Researcher: The target is a putative beta-lactamase-inhibitor-like PepSY-like domain-containing protein from Bacteroidota: MKNLILVAAMAISAVGFAQTKDKKEVPKVVKEAFQKEYPNTKVKWDVEKDGFEAEFKMNGKEASADYDKAGHKLATEIEISKTEFPAKALAYIATTYPNKKIKETAKITDNKNVITYEAEVKIDGKDSDLIFDASGNFLKRK

The starting design is an 89-residue minibinder: ELYLSPYAQARLIRRLLAVIEYLYENGGDPEYIQQLLDTVQAVMDGESVDDIADAFQEVSSKLEKSGDEELLELLQNVRRFLRRVRRKQ

A model of the two together, with the target as the first chain:
Amino acid sequence: MKNLILVAAMAISAVGFAQTKDKKEVPKVVKEAFQKEYPNTKVKWDVEKDGFEAEFKMNGKEASADYDKAGHKLATEIEISKTEFPAKALAYIATTYPNKKIKETAKITDNKNVITYEAEVKIDGKDSDLIFDASGNFLKRK
Amino acid sequence: ELYLSPYAQARLIRRLLAVIEYLYENGGDPEYIQQLLDTVQAVMDGESVDDIADAFQEVSSKLEKSGDEELLELLQNVRRFLRRVRRKQ
Repeated sequence: MKNLILVAAMAISAVGFAQTKDKKEVPKVVKEAFQKEYPNTKVKWDVEKDGFEAEFKMNGKEASADYDKAGHKLATEIEISKTEFPAKALAYIATTYPNKKIKETAKITDNKNVITYEAEVKIDGKDSDLIFDASGNFLKRK
Repeated sequence: ELYLSPYAQARLIRRLLAVIEYLYENGGDPEYIQQLLDTVQAVMDGESVDDIADAFQEVSSKLEKSGDEELLELLQNVRRFLRRVRRKQ
């Protein structure tokens, strides 16, 4: 118990240090690219080694967009409803994993405008990601 | 195996601490708080994304049984972060 309080205190300090670095390292060109596409949108930035992730909301749903250092958008993920998810993909899940709860559905668009859909489903006690192409064809399970 | 950068480690820890803080403020079971702190330690020790995700899955599956919608959203923030990290691989 005492050791875990120490771990929590050290982790809080590490988070504070990284947050300070994140504010200094987001290039103006990246912030401007985000604001141009998503005007008047509240954003939280995550800094990675080779890029930046914008976390925001669209229509009350969680969204993210990845950028490189030059402000090019590399990908977008948007949480969507099951009604927006491809019906073919929903049918595949219902057939292949009957009676399994779909925990989240998302739409991913890459920098070539290729769309994939992902559903998070608990299978055999583990959360698995089921990945589908734009037409709803199953691609892989992660 | 996939590993987190120091920046990704800090961002994941922030999300885990949000779950811990919620549980602490809302009378959560100390055993689950302990397991989440163990997950934080695994991140700080530089364990692989898969090992961290397995540790988190174990405690999150127990926490989901409460049906607490705010807790479920905090747990989902952690899962979304891990999913995004894996996708960038």

How does it sit?

Modeller: Binder helix 4 lays a row of arginines across the target's acidic strands, helix 3 sits alongside, and helices 1 and 2 meet the target's hydrophobic N-terminal stretch. All structures and binding changes here come from computed predictions of each variant's interface, not from measurements.

Researcher: What does Q76K/R83L do?

Modeller: Predicted binding is greatly reduced. In binder helix 4, Gln76 hydrogen-bonds to target Glu104 and Glu120, while Arg83 forms salt bridges with both, plus Glu77 and Glu118. Leucine plausibly leaves that acidic cluster uncompensated, but the candidate cannot be placed reliably, and neither mutation can be blamed alone.

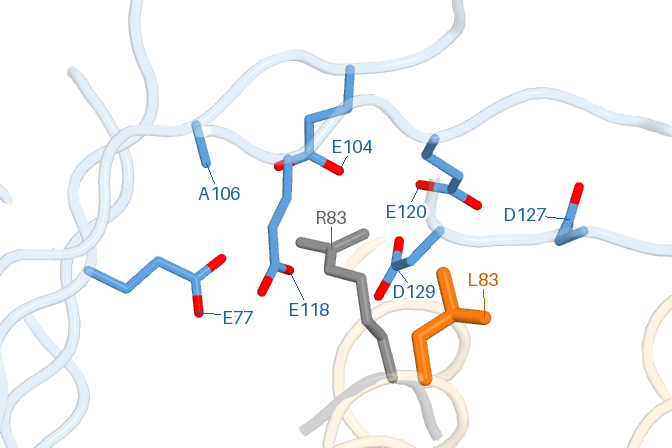
R83L near target Glu77, Glu104, Glu118 and Glu120, with the old side chain gray, the new one orange and target residues blue. Dashes in these pictures mark polar contacts in a single prediction; only those that persist from model to model count as bonds in the text.

Researcher: And Q76K/R87I?

Modeller: Predicted affinity decreases, so the start remains the baseline. Binder Lys76 trades glutamine's hydrogen bonds for a salt bridge with target Glu79. Ile87 touches target Glu118 and bonds through its backbone to Lys142, but lacks arginine's bridges to Glu77 and Glu118, a plausible cost.

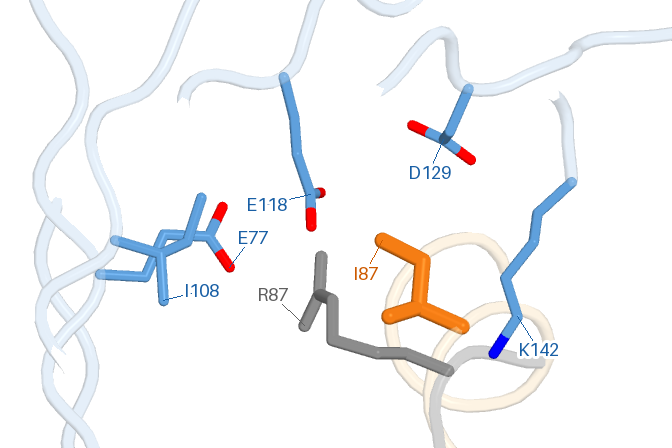
R87I beside target Glu77, Ile108, Glu118 and Lys142.

Researcher: What about D38T, in helix 2?

Modeller: Predicted binding is essentially unchanged. Neither side chain keeps a lasting contact with the target, and the mutation is not carried forward.

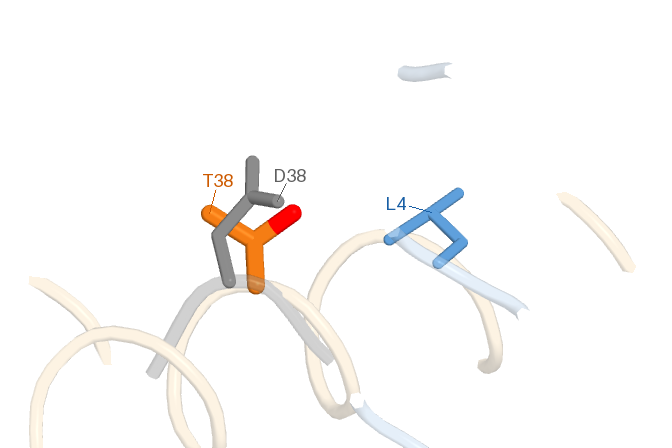
D38T with target Leu4.

Researcher: How does R11Q/R86W fare?

Modeller: It is predicted to bind much more tightly and becomes the baseline. In binder helix 1, Gln11 still rests against target Asp46, without arginine's salt bridge. In helix 4, Arg86 only grazes target Lys142, whereas Trp86 makes a backbone hydrogen bond to it. Binder Gln57 and Arg79 also gain bonds to the backbone of target Asp127. The interface may settle better overall, though the mutations' contributions cannot be separated.

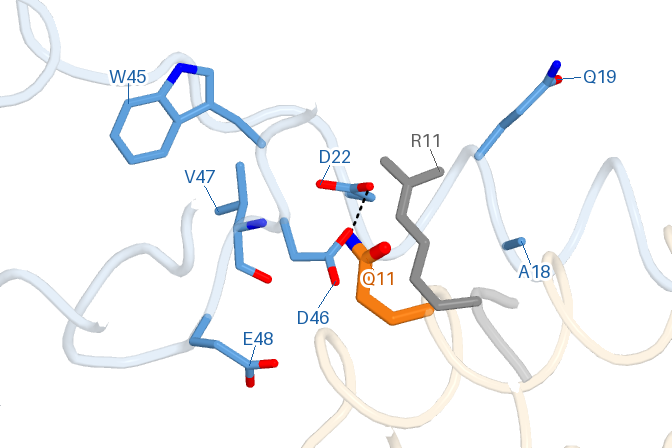
R11Q among target Asp22, Asp46, Val47 and Glu48.

Researcher: What happens with E64R/K88R?

Modeller: The modelled interaction gets weaker. Glu64, in binder helix 3, pairs with target Lys103 and Lys122, while arginine puts a positive charge against Lys103. Binder Arg88 keeps lysine's bridges to target Glu53 and Asp66 and adds Glu48, so the charge reversal is the likelier cause.

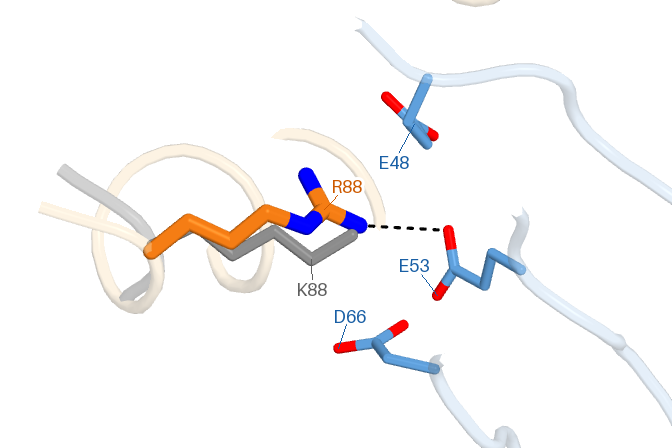
K88R with target Glu48, Glu53 and Asp66.

Researcher: And Y7W/R14Y, in helix 1?

Modeller: The pair is computed to be unfavorable. Binder Trp7 keeps tyrosine's packing against target Val47, Glu48 and Lys49 but loses Lys24. Tyr14 lies against target Val15 and Gln19, where arginine only brushes Ala18. The added aromatic bulk apparently brings no better fit.

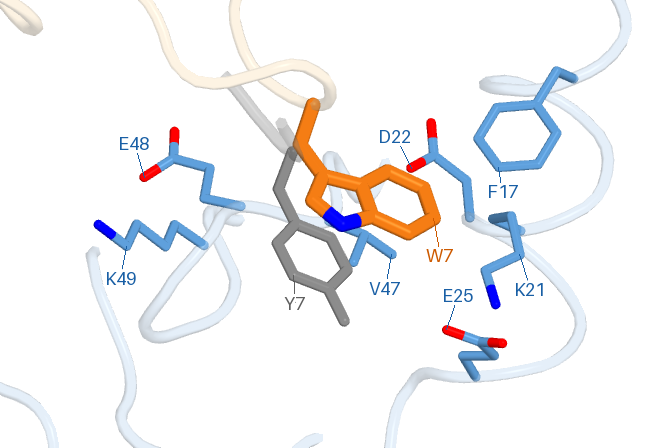
Y7W beside target Val47, Glu48 and Lys49.

Researcher: What does M44I give?

Modeller: Predicted affinity stays about level, and the baseline stands. In binder helix 2, methionine contacts target Ala14 and Phe17, whereas isoleucine contacts Met10, seemingly an even hydrophobic exchange.

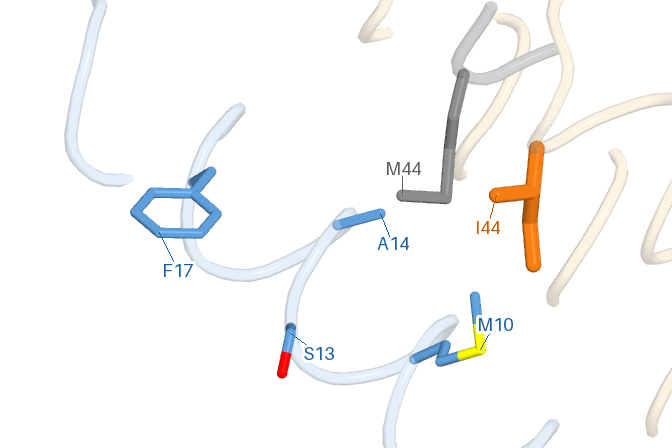
M44I near target Met10, Ala14 and Phe17.

Researcher: How about R15Y?

Modeller: This candidate is predicted to bind more weakly. Arg15, in binder helix 1, bridges to target Asp46 and Glu55, while tyrosine only hydrogen-bonds to Glu55. That acidic patch appears to prefer a positive charge.

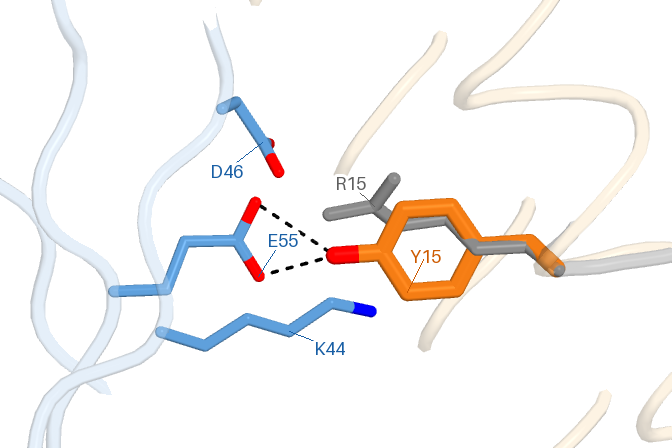
R15Y with target Lys44, Asp46 and Glu55.

Researcher: And S5D, in the loop before helix 1?

Modeller: Predicted binding is improved, and S5D joins the baseline. Serine scarcely reaches target Glu48 and Lys49, but aspartate rests against Lys49, whose opposite charge may attract it. Binder Gln11 and Arg14 also gain hydrogen bonds to the target backbone at Val47 and Ala18, respectively.

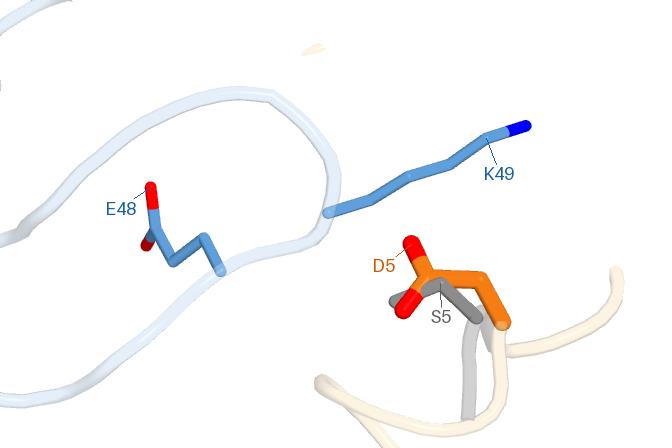
S5D beside target Glu48 and Lys49.

Researcher: What follows from Y7Q?

Modeller: Predicted affinity decreases. Binder Tyr7 spans target Lys21, Lys24 and Val47 through Lys49, whereas glutamine touches only Asp22. The binder shifts, and its Pro6, Gln9 and Ala10 lose contacts with the target helix, suggesting that the ring helps seat helix 1.

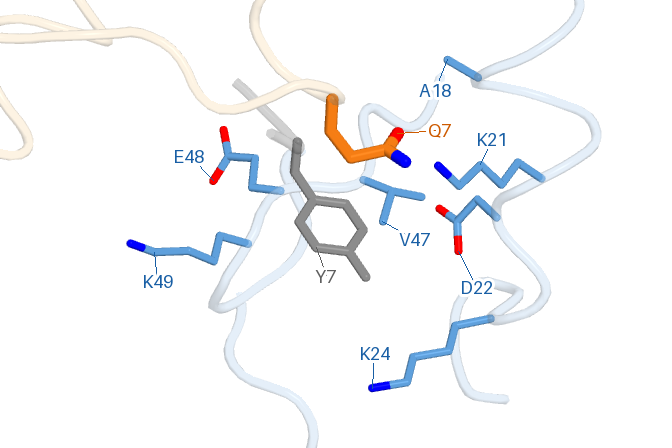
Y7Q among target Lys21, Asp22, Lys24, Val47, Glu48 and Lys49.

Researcher: What about E73K, in helix 4?

Modeller: The modelled interaction is about as strong as before, so binder Glu73 stays. Lysine removes a like-charge approach to target Glu62 but finds no stable partner. That repulsion probably costs little.

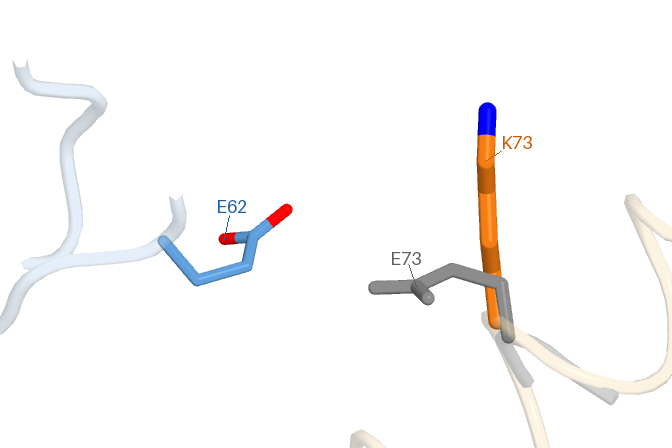
E73K with target Glu62.

Researcher: And Q76K by itself?

Modeller: Predicted binding is reduced. Binder Gln76 hydrogen-bonds to target Glu104 and Glu120, while lysine holds no consistent contact here. Even beside acidic residues, well-placed neutral hydrogen bonds seem worth more than extra positive charge.

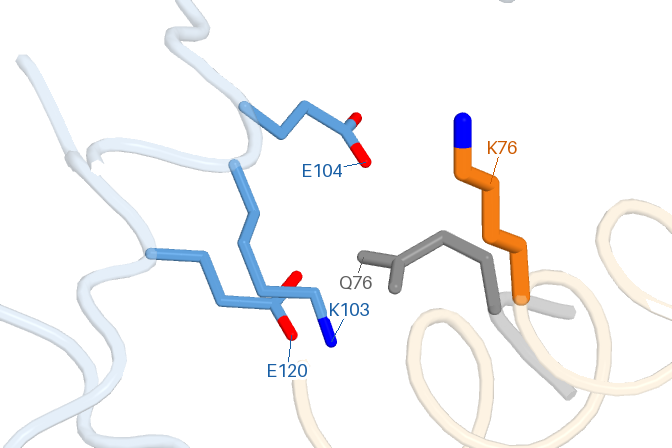
Q76K near target Lys103, Glu104 and Glu120.

Researcher: How does Q57M/K88Q compare?

Modeller: It is predicted to bind far more weakly. In the baseline, binder Gln57 lies against target Lys126 and bonds to the Asp127 backbone, while binder Lys88 bridges to target Glu48 and Asp66. The mutations remove a hydrogen-bond donor and a charge. Either could matter, and the candidate's placement is too uncertain to show new contacts.

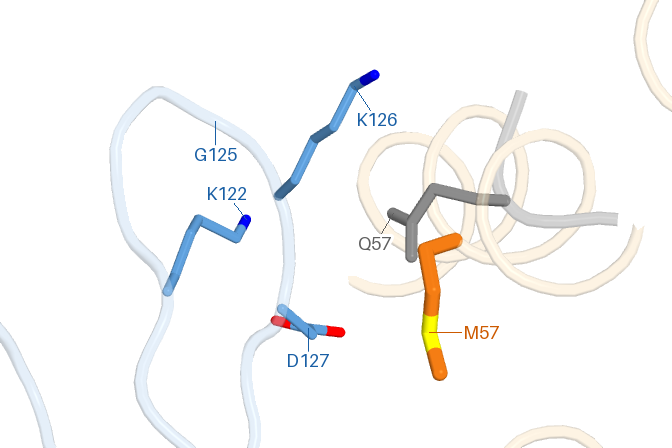
Q57M beside target Lys126 and Asp127.

Researcher: What does S61N do in helix 3?

Modeller: Predicted affinity increases, making this the baseline. Serine has no steady partner, but the longer asparagine hydrogen-bonds to target Lys122 and the Gly125 backbone. Binder Gln57 gains another bond to target Asp127. Together these seem to outweigh the lost bridge between binder Asp54 and target Lys126.

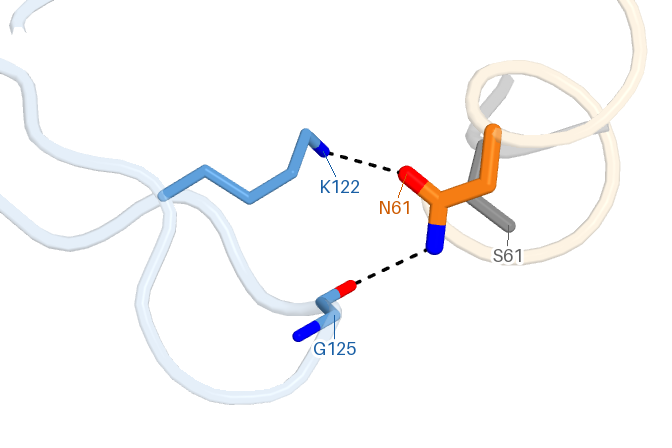
S61N with target Lys122 and Gly125.

Researcher: And D38E/Q57M?

Modeller: The modelled interaction gets much weaker. Binder Asp38 hardly reaches target Met10, and glutamate finds no partner. Met57 still touches target Asp127 but loses glutamine's hydrogen bonds, and helix 1 contacts rearrange. Both candidates containing Q57M fare very poorly, which points toward that mutation without isolating it.

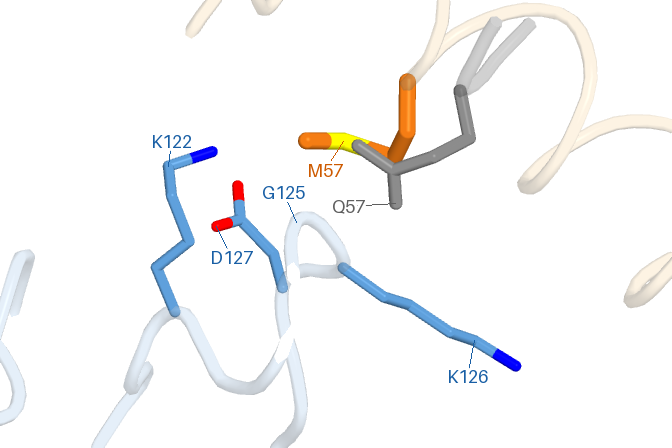
Q57M near target Lys122, Gly125, Lys126 and Asp127.

Researcher: What about Q11R/M44F?

Modeller: Predicted binding is effectively unchanged, and neither is kept. Binder Arg11 swaps a hydrogen bond to target Asp22 for bridges to Asp46, Glu48 and Glu53. Phe44, like methionine, contacts target Ala14 and Phe17. This hints that R86W drives the earlier gain, although the present mutations could offset each other.

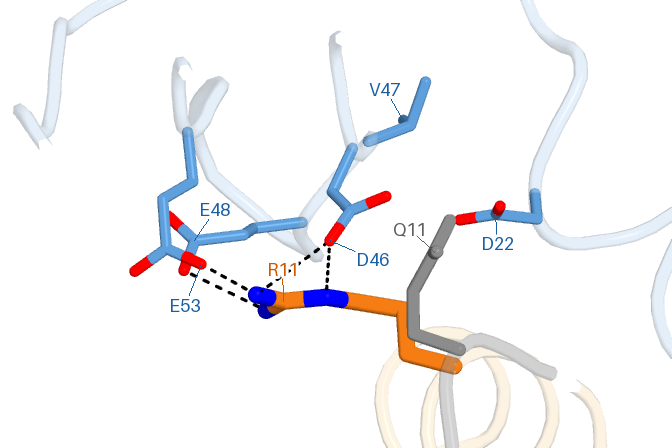
Q11R among target Asp22, Asp46, Glu48 and Glu53.

Researcher: How does Y7F fare?

Modeller: Predicted affinity holds steady, and the baseline keeps tyrosine. Phenylalanine loses target Lys24 but still covers Val47, Glu48 and Lys49, so the ring seems to matter more than the hydroxyl.

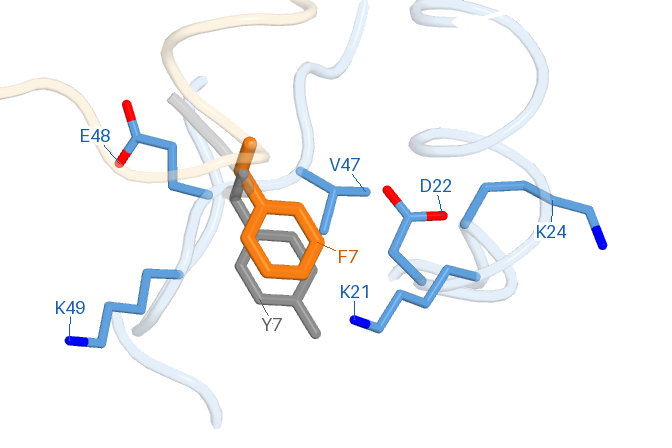
Y7F beside target Lys24, Val47, Glu48 and Lys49.

Researcher: And L37F, in helix 2?

Modeller: It is computed to be roughly neutral and is not adopted. Leucine contacts target Val7 and Met10, while phenylalanine meets Ile5 as the binder shifts and sheds some helix 1 packing. The contacts do not explain why this costs so little.

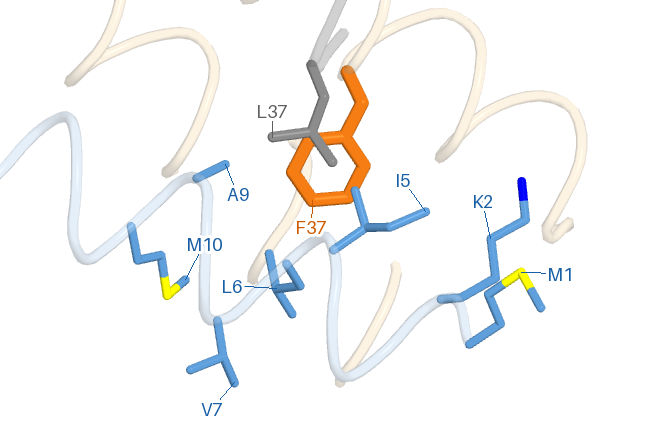
L37F near target Ile5, Val7 and Met10.

Researcher: Which design ranks best overall?

Modeller: The one carrying S5D/R11Q/S61N/R86W, which has a confidently modelled interface and is predicted to bind much more tightly than the start: ELYLDPYAQAQLIRRLLAVIEYLYENGGDPEYIQQLLDTVQAVMDGESVDDIADAFQEVSNKLEKSGDEELLELLQNVRRFLRRVWRKQ

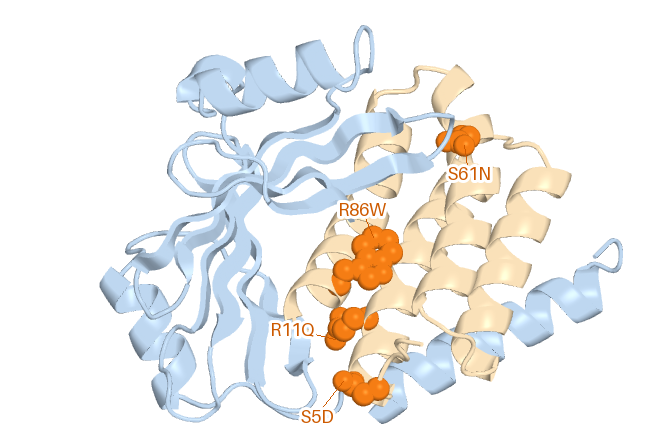
The final complex, with the target pale blue, the binder pale orange and the side chains of S5D/R11Q/S61N/R86W as orange spheres.

Researcher: What does this target want from a binder?

Modeller: The predictions favor positive side chains facing its acidic strands: binder Arg15 and, in helix 4, Arg79, Arg80, Arg83, Arg84, Arg87 and Lys88, though only Arg15 is varied alone. They favor neutral amides at binder positions 57 and 61, bonding to the target between Lys122 and Asp127, and at 76, bonding to target Glu104 and Glu120. Acidic residues at binder positions 5 and 64 suit nearby target lysines. Binder position 7 prefers tyrosine or phenylalanine, and Trp86 is favored in combination with Gln11. Positions 37 and 44 face the target helix and tolerate the hydrophobic swaps examined.

The predictions argue against removing the binder's ring at 7, its charge at 15 or its amides at 57 and 76. Less directly, they also disfavor arginine at 64 and hydrophobic replacements for Arg83 and Arg87.